Editing a minibinder against a GntR-type protein

The binder covers a largely helical surface of an HTH GntR-type domain-containing protein from Alphaproteobacteria, where a hydrophobic patch lies among charged side chains. The 94-residue minibinder meets it mainly with its third and fourth helices. All structures here are models, so every effect on binding is a prediction and not a measurement.

Target: MMSDIEQPSRENDKGVGPVARDSLTGLVYNNLRQALMEGRFWPGHRFKIRELAAAMNVSETPIREALMQLVRGRALEMQAGKSIIVAHMTAKQYIELRTVRLFLEGLAAEHATTRISEADIDRIEVVHEELIRAEQEGRWPDAVRANWQFHRGLYDASKLPEVLAILDDIWMRNGPLLNFHYPDAPPTYPKEHQHLAVLKYLRQRRPDKVRESIQADMMEGGQNLVRLLEKSGGTRFMPQRAE

Starting binder: MKTREEYEREMREYLADLGLDPDFVDEALRPLVEAFGGNMEELAILVKGFADFMRRYREDLSDEEYREFVKRALRLLIDLILRVRERRERERRR

The two are predicted to dock like this:
């Protein structure tokens, strides 16, 4: 019984035994957090608590509690009539968040370079190949998720748990925005894809170059999104892709 | 084996080198030092990394624009750190 509950993990679990309410809220929170980081929701997506409770096979109370935690963390926002949506972001807010991302992701990448195993480098190389394949095949949600998996796979090797926790929070806000890249504003690079430079310098064990390549990936790969945000005035005024 | 006081001095120096006044630096660091308690090494890594990173923007901005930019970035970083620490500490108290 305890082991069944202790492994709710990555998939839906069956019902639960006597578990504290805050534990169930935590499971719902972590599920929603993962979905946000992976870009499964667009900015402005409206959560319907009854539907979400049914989909996760829980009552509405832990859903409402988890959503409110995400509102306090600013990944979600509450609107008039108590609707809860994925937060919108202005161009200014995105650029300020990107400055912090450049610092933190660069720091994590730098520290990861001397610590990441060759097997893990091979693993994130496969993730990059999936990103490219998903883009070529028009599988936009898979491309957004693969991009996150590439970055997170690298940063996991940093051995900086506080930095990683902060990065997870940032990516709850950043992940939904990446949907606006596809199909009409994909990441572009003046030369080669910066993930390739990251992989090269990881194998050479060049921390400064890995940091620079990750930072270049964000600046070069993200320029089309910045352009869209500046033109529109923010995600509130941007059309969503047809699902 | 650095002491807590040695880490705090180093972090103050890293931020002061960005042109921030001492009162602002002390106000920014106080809640972080309290929140990190005995894990000052990772906090010092964060603060040094932040200072190193922000230095590259100095040539692009006037002194006043630079100070305001650094302050806004630092406030955002502090807010993120404290929210994450508070959530994780709450989870550990059980």

Each variant is built on the running best, initially the starting binder, and compared with it. Edits always refer to binder residues.

N39D changes a loop asparagine that grazes the target's Glu162. Predicted affinity is about the same, and the edit is set aside. Asp39 puts like charges close together, apparently at little cost in this peripheral spot.

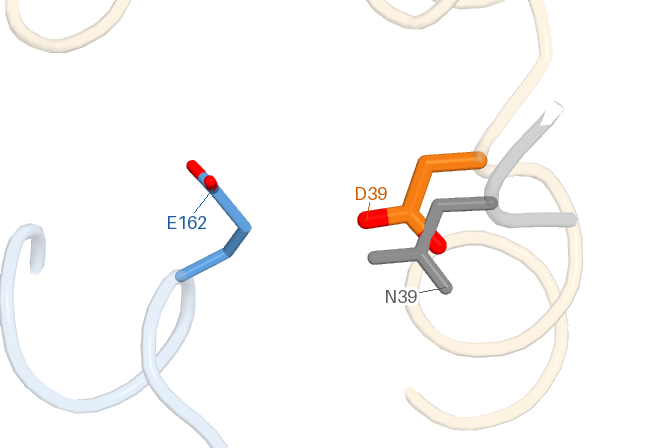
N39D near the target's Glu162, with the old side chain gray, the new one orange and target residues blue. In every panel, a dashed line is a polar contact in that particular model; a bond that most other predictions lack is treated as absent in the text.

E42D, G49A and R72E come together. In helix 3, Glu42 lies against the target's Leu160, Pro161 and Glu162 and hydrogen-bonds to the backbone of Glu162 and Val163, while Gly49 skims Phe103. The binder's Arg72, in helix 4, forms a salt bridge with the target's Glu96. The combination is predicted to diminish binding. Asp42 loses steady contact, Ala49 meets Phe103 and Leu107, and Glu72 faces Glu96 with a like charge. Repulsion is a plausible cause, but no edit is isolated.

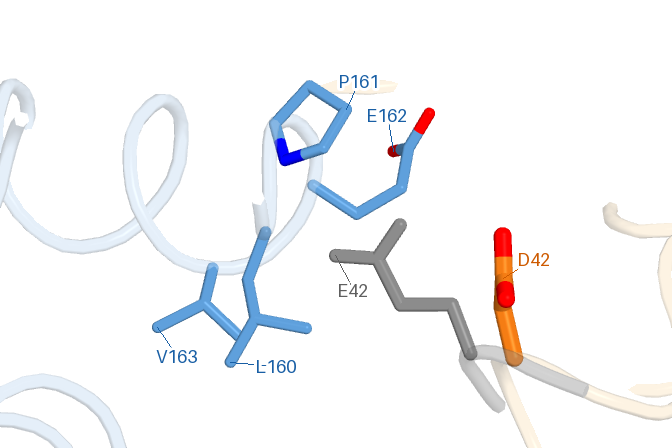
E42D with the target's Leu160, Pro161, Glu162 and Val163.

G49I alone puts a branched side chain where glycine just reaches the target's Phe103. Predicted affinity is lower. Ile49 rests on Phe103, but the binder's Phe36 and Glu42 lose contacts around the target's Glu162. The added bulk probably keeps helix 3 from sitting as closely.

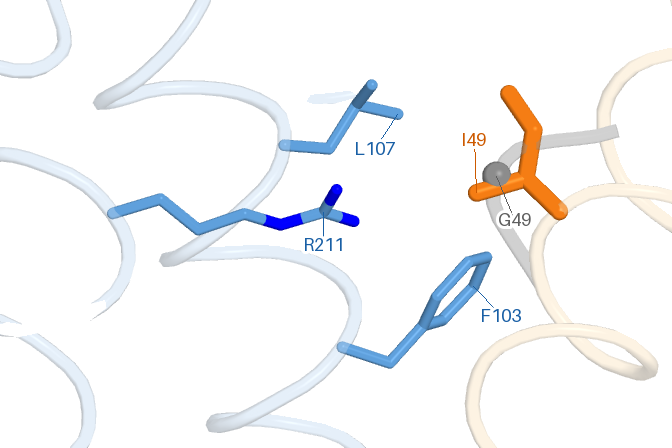
G49I with the target's Phe103, Leu107 and Arg211.

Next come L76I, V84A and R94Q. In helix 4, Leu76 touches the target's Val100, and Val84 touches Ala165, Ile166 and Asp169; the terminal Arg94 brushes Asp22. The set is predicted to boost binding and becomes the running best. Ile76 adds Glu96, while Gln94 stays marginal. Ala84 keeps Ala165 and Ile166, and its backbone hydrogen-bonds to Asp169. A smaller residue may let the helix settle closer, though the credit cannot be divided.

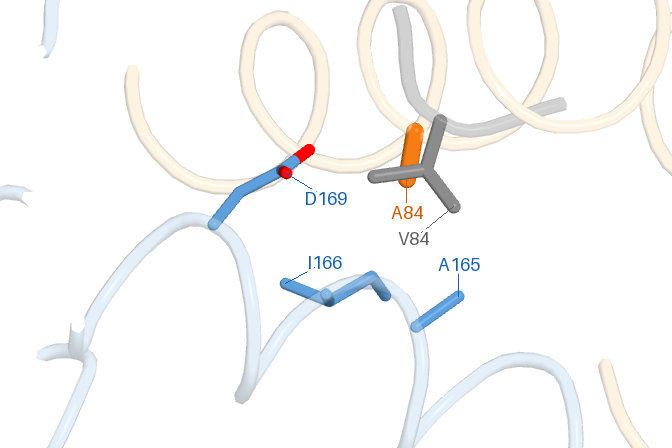
V84A with the target's Ala165, Ile166 and Asp169.

F53L, M54Y and R56M all fall in helix 3. Phe53 lies on the target's Leu102 and Phe103, Met54 grazes Thr99, and Arg56 hydrogen-bonds to Gln215 near the like-charged Arg211. Predicted affinity is much lower. Leu53 keeps both partners, Tyr54 gains hydrogen bonds to Thr99, and Met56 has no lasting contact. Leucine may cover the patch less well than an aromatic ring, a loss the new bonds might not offset.

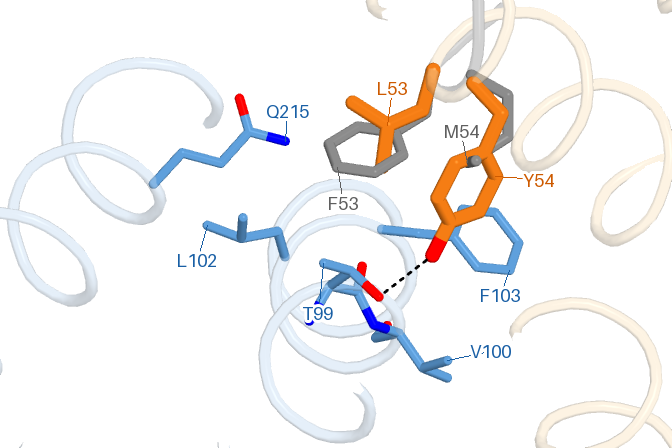
F53L and M54Y with the target's Thr99, Val100, Leu102, Phe103 and Gln215.

R88M replaces a helix 4 arginine that forms a salt bridge with the target's Glu162 and touches Ala165. This single edit is predicted to boost binding and is carried forward. Met88 packs against both residues. An exposed salt bridge competes with water, so a flexible nonpolar chain may be worth more here.

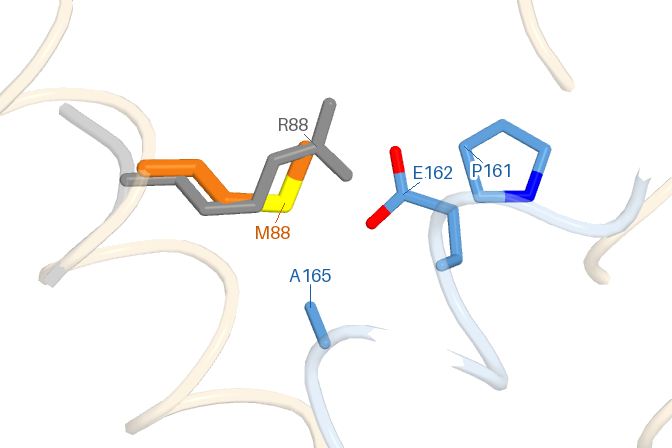
R88M with the target's Pro161, Glu162 and Ala165.

N39Y, F53M and Q94L alter the asparagine beside the target's Glu162, the ring on Thr99, Leu102 and Phe103, and the terminal residue skimming Asp22, Gly26 and Gln69. Together they are predicted to diminish binding sharply. Tyr39 finds no stable partner, Leu94 reaches Ala20, and Met53 keeps Leu102 and Phe103 but loses Thr99. The missing ring is again a suspect, though not a proven one.

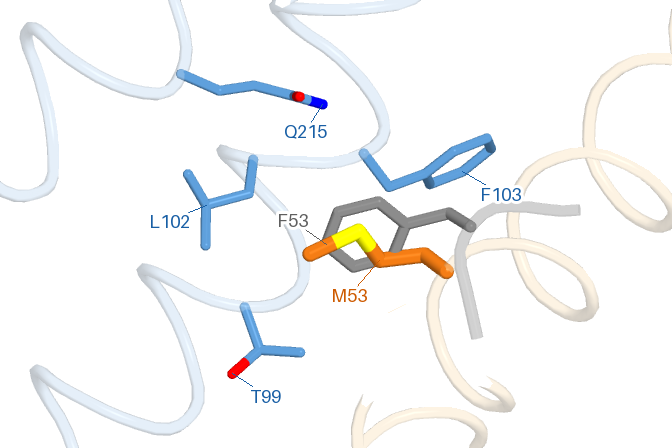
F53M with the target's Thr99, Leu102, Phe103 and Gln215.

E42V removes the glutamate that touches the target's Leu160 and hydrogen-bonds to the backbone of Glu162 and Val163. Predicted affinity hardly moves, and the running best stands. Val42 touches only Glu162. Losing the hydrogen bonds may be balanced by relief from repulsion between the glutamates.

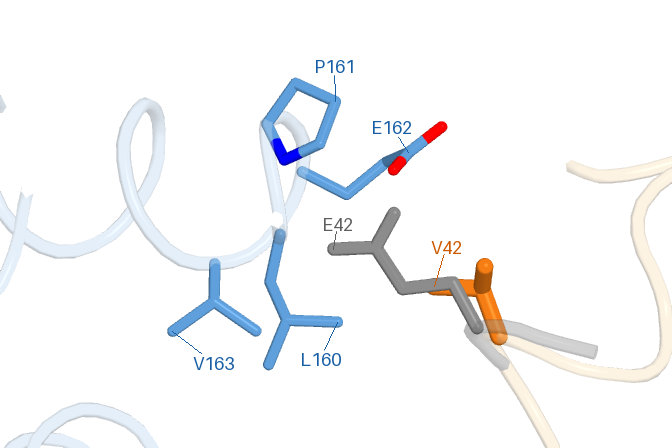
E42V with the target's Leu160, Pro161, Glu162 and Val163.

G49V and F53V change the glycine and ring facing the target's Phe103. They come with R83A, which removes a helix 4 arginine that lies against the target's Arg74 and hydrogen-bonds to the backbone of its Arg72. Predicted affinity is far lower. The model cannot place this binder reliably, so new contacts are unknown. Crowding at 49 and lost coverage at 53 would fit the earlier variants.

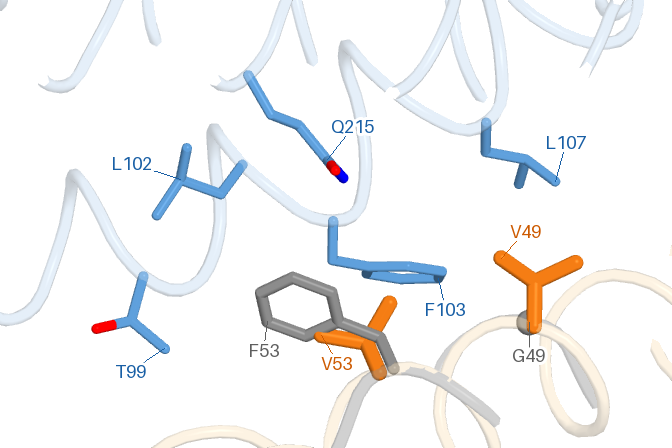
F53V and G49V, laid onto the earlier design's pose, with the target's Thr99, Leu102, Phe103, Leu107 and Gln215.

F36H, A73L and R87H follow. Phe36, in helix 2, rests on the target's Glu162. In helix 4, Ala73 grazes Val100, while Arg87 touches Tyr29, hydrogen-bonds to the Ala165 backbone and pairs with Asp169. Predicted binding is essentially unchanged, and none is kept. His36 loses contact and Leu73 reaches Thr99. His87 keeps Tyr29 and hydrogen-bonds to Arg33, perhaps compensating for the lost salt bridge.

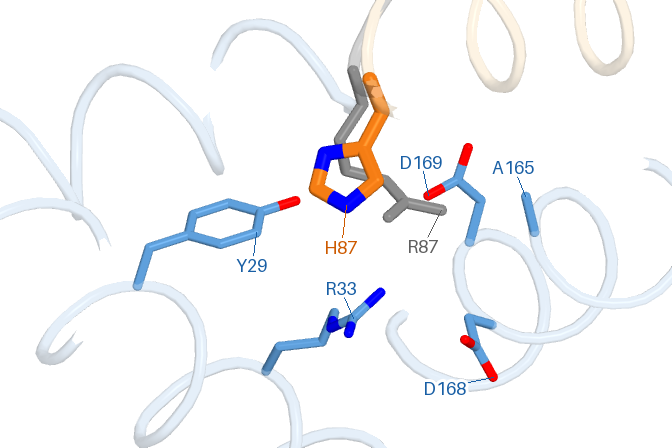
R87H with the target's Tyr29, Arg33, Ala165, Asp168 and Asp169.

F36N again replaces the ring on the target's Glu162. With it come Y57K, at a helix 3 residue skimming Thr99 and Leu102, and L77F, at a helix 4 residue on Val100, Phe103 and Leu104. Predicted affinity stays level, so the running best remains. Asn36 loses contact, Lys57 only brushes Leu102, and Phe77 keeps the leucine's partners. Position 77 seems to have room for a ring.

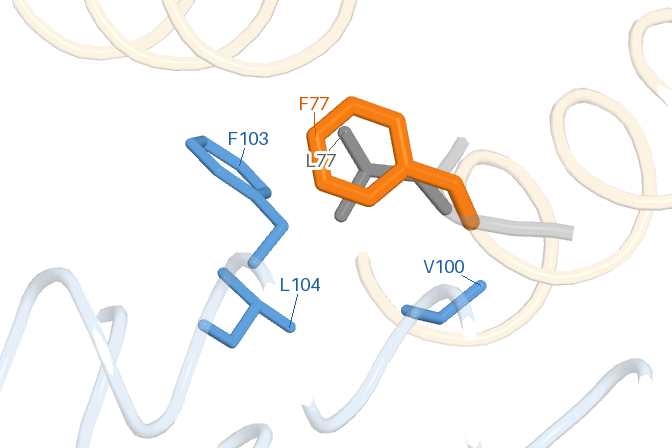
L77F with the target's Val100, Phe103 and Leu104.

L46F enlarges a helix 3 leucine lying on the target's Phe103 and Val163. The edit is predicted to diminish binding. Phe46 trades Val163 for Leu104, and the binder's Phe69 and Ile76 lose their contacts with Thr99 and Glu96, respectively. The ring may be too bulky, nudging the neighboring helix out of place.

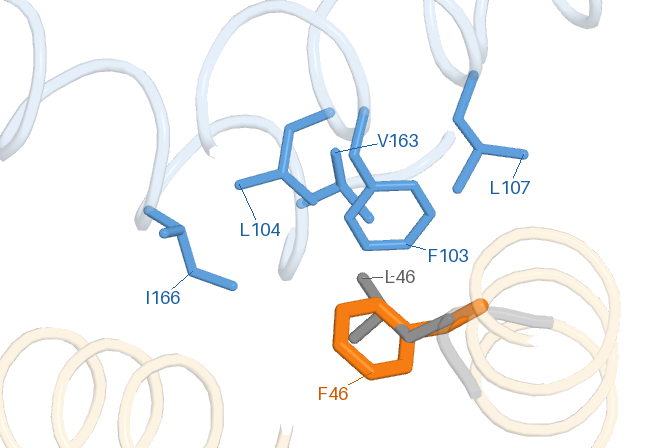
L46F with the target's Phe103, Leu104, Leu107, Val163 and Ile166.

R90Q changes an arginine late in helix 4 that only brushes the target's Gln69. Predicted affinity is lower. Gln90 has no steady partner, but so small a change in contacts does not explain the result.

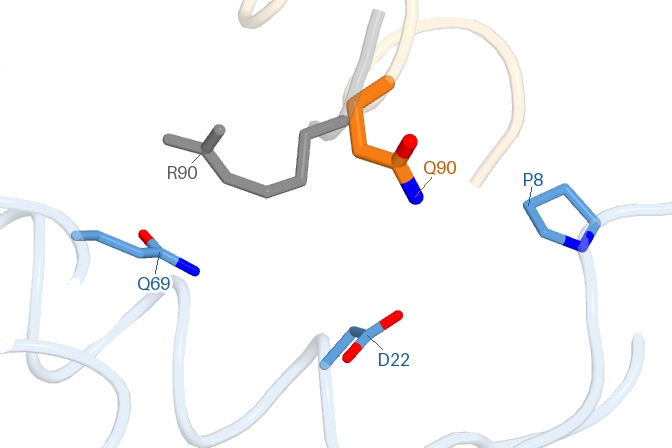
R90Q with the target's Pro8, Asp22 and Gln69.

D21P, A73L and I81A act on a loop aspartate with no regular target contact, the alanine near the target's Val100, and a helix 4 isoleucine on Ile166. Predicted affinity is higher, making this the running best. Pro21 stays off the interface, Leu73 meets Thr99, and Ala81 still touches Ile166. Proline may stiffen the loop and alanine may ease the fit. A73L also appeared in a neutral variant, so its share is uncertain.

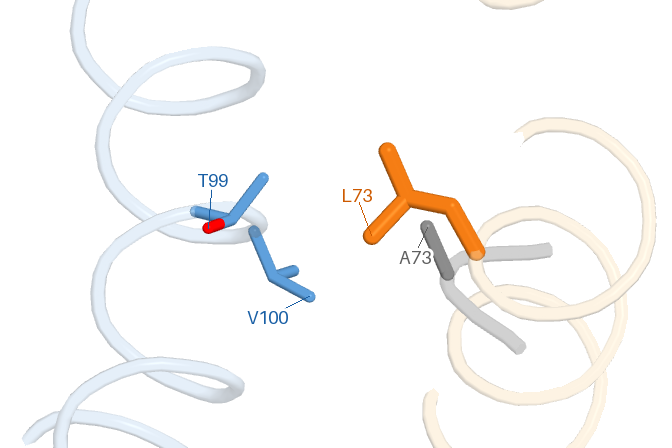
A73L with the target's Thr99 and Val100.

A35L, R56Q and R87W replace a helix 2 alanine grazing the target's Glu162, the arginine near Arg211, and the arginine that touches Tyr29 and pairs with Asp169. The trio is predicted to diminish binding greatly. No dependable binding position emerges. Tryptophan may be too large where histidine was tolerated, but the other edits could contribute.

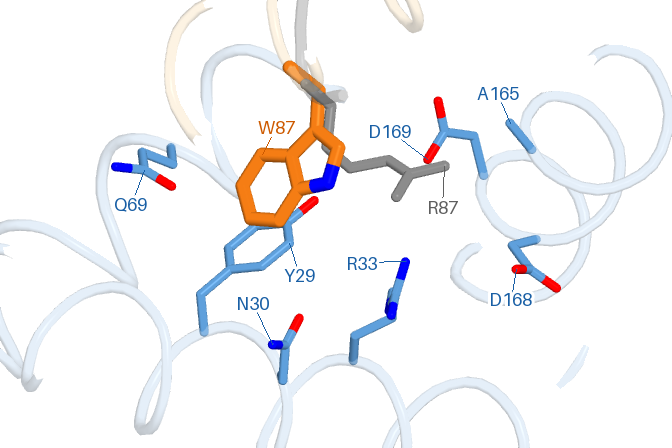
R87W, laid onto the earlier design's pose, with the target's Tyr29, Asn30, Arg33, Gln69, Ala165, Asp168 and Asp169.

R56N, L73Y and E91Q change the arginine near the target's Arg211, the leucine on Thr99, and a helix 4 glutamate paired with Arg33. Predicted affinity is little changed, and the edits are dropped. Asn56 makes no lasting contact, Tyr73 spreads over Glu96, Thr99 and Val100, and Gln91 skims Tyr29 and Asn30. Broader packing may offset the lost salt bridge, and Arg56 appears replaceable.

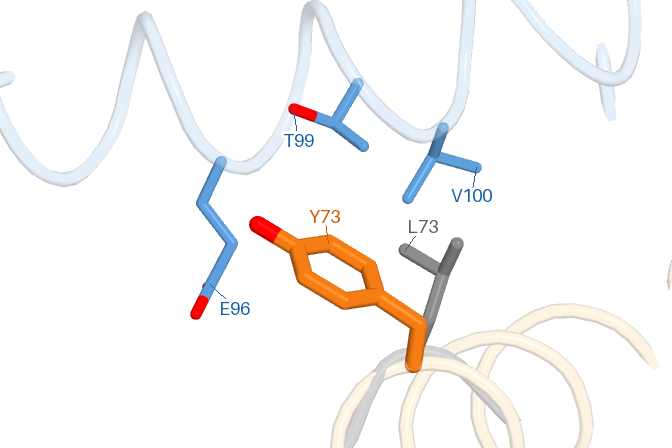
L73Y with the target's Glu96, Thr99 and Val100.

L61F alters a loop leucine with no steady target contact. Predicted binding holds about even, and the edit is not kept. Phe61 also stays clear of the target, which likely explains the indifference.

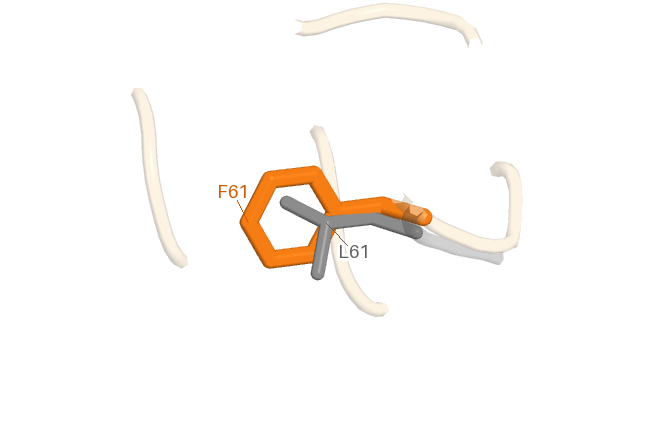
L61F, with no target residue close enough to be drawn.

I45L, A81P and Q94N change the helix 3 isoleucine on the target's Leu107, His111 and Leu160, the alanine on Ile166, and the terminal glutamine near Asp22. Predicted affinity is much lower. The binder shifts: Leu45 loses Leu107, Pro81 merely grazes Asp169, Asn94 loses contact, and Ala84 leaves Ala165 and Ile166. Proline lacks the backbone hydrogen a helix needs, so distortion of helix 4 is a likely contributor.

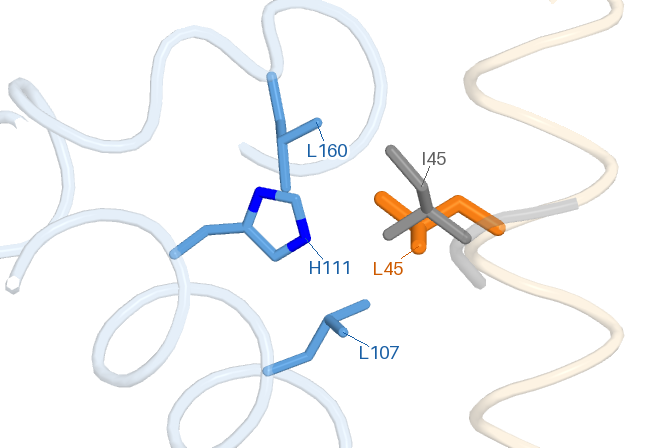
I45L with the target's Leu107, His111 and Leu160.

The best design overall carries D21P, A73L, L76I, I81A, V84A, R88M and R94Q. Its predicted affinity is far higher than the starting binder's, and its interface is modeled with confidence.

Final binder: MKTREEYEREMREYLADLGLPPDFVDEALRPLVEAFGGNMEELAILVKGFADFMRRYREDLSDEEYREFVKRLLRILIDLALRARERMERERRQ

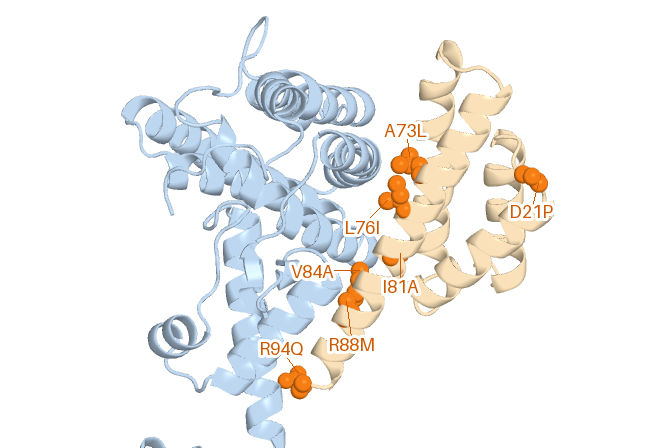
The final complex, with the target pale blue, the binder pale orange and side chains that differ from the start as orange spheres.

The predictions favor close hydrophobic coverage of the target's Phe103 and its neighbors, supplied by the binder's Ile45, Leu46, Phe50, Phe53 and Leu77. They favor glycine at 49, leucine over phenylalanine at 46, and a ring at 53, although that ring was only ever replaced alongside other edits. Against the target's Ala165 and Ile166, the preferred design has alanines at 81 and 84, introduced in groups. Methionine at 88 is the one gain traced to a single edit.

Around the rim, the favored binder pairs Arg72 with the target's Glu96, Arg85 with Glu162, Arg87 with Asp169 and Glu91 with Arg33, and it retains Arg90. Positions 36, 42 and 61 look more permissive. The predictions argue against bulk at 46 or 49 and, less directly, against a negative charge facing Glu96, tryptophan at 87 and proline within helix 4.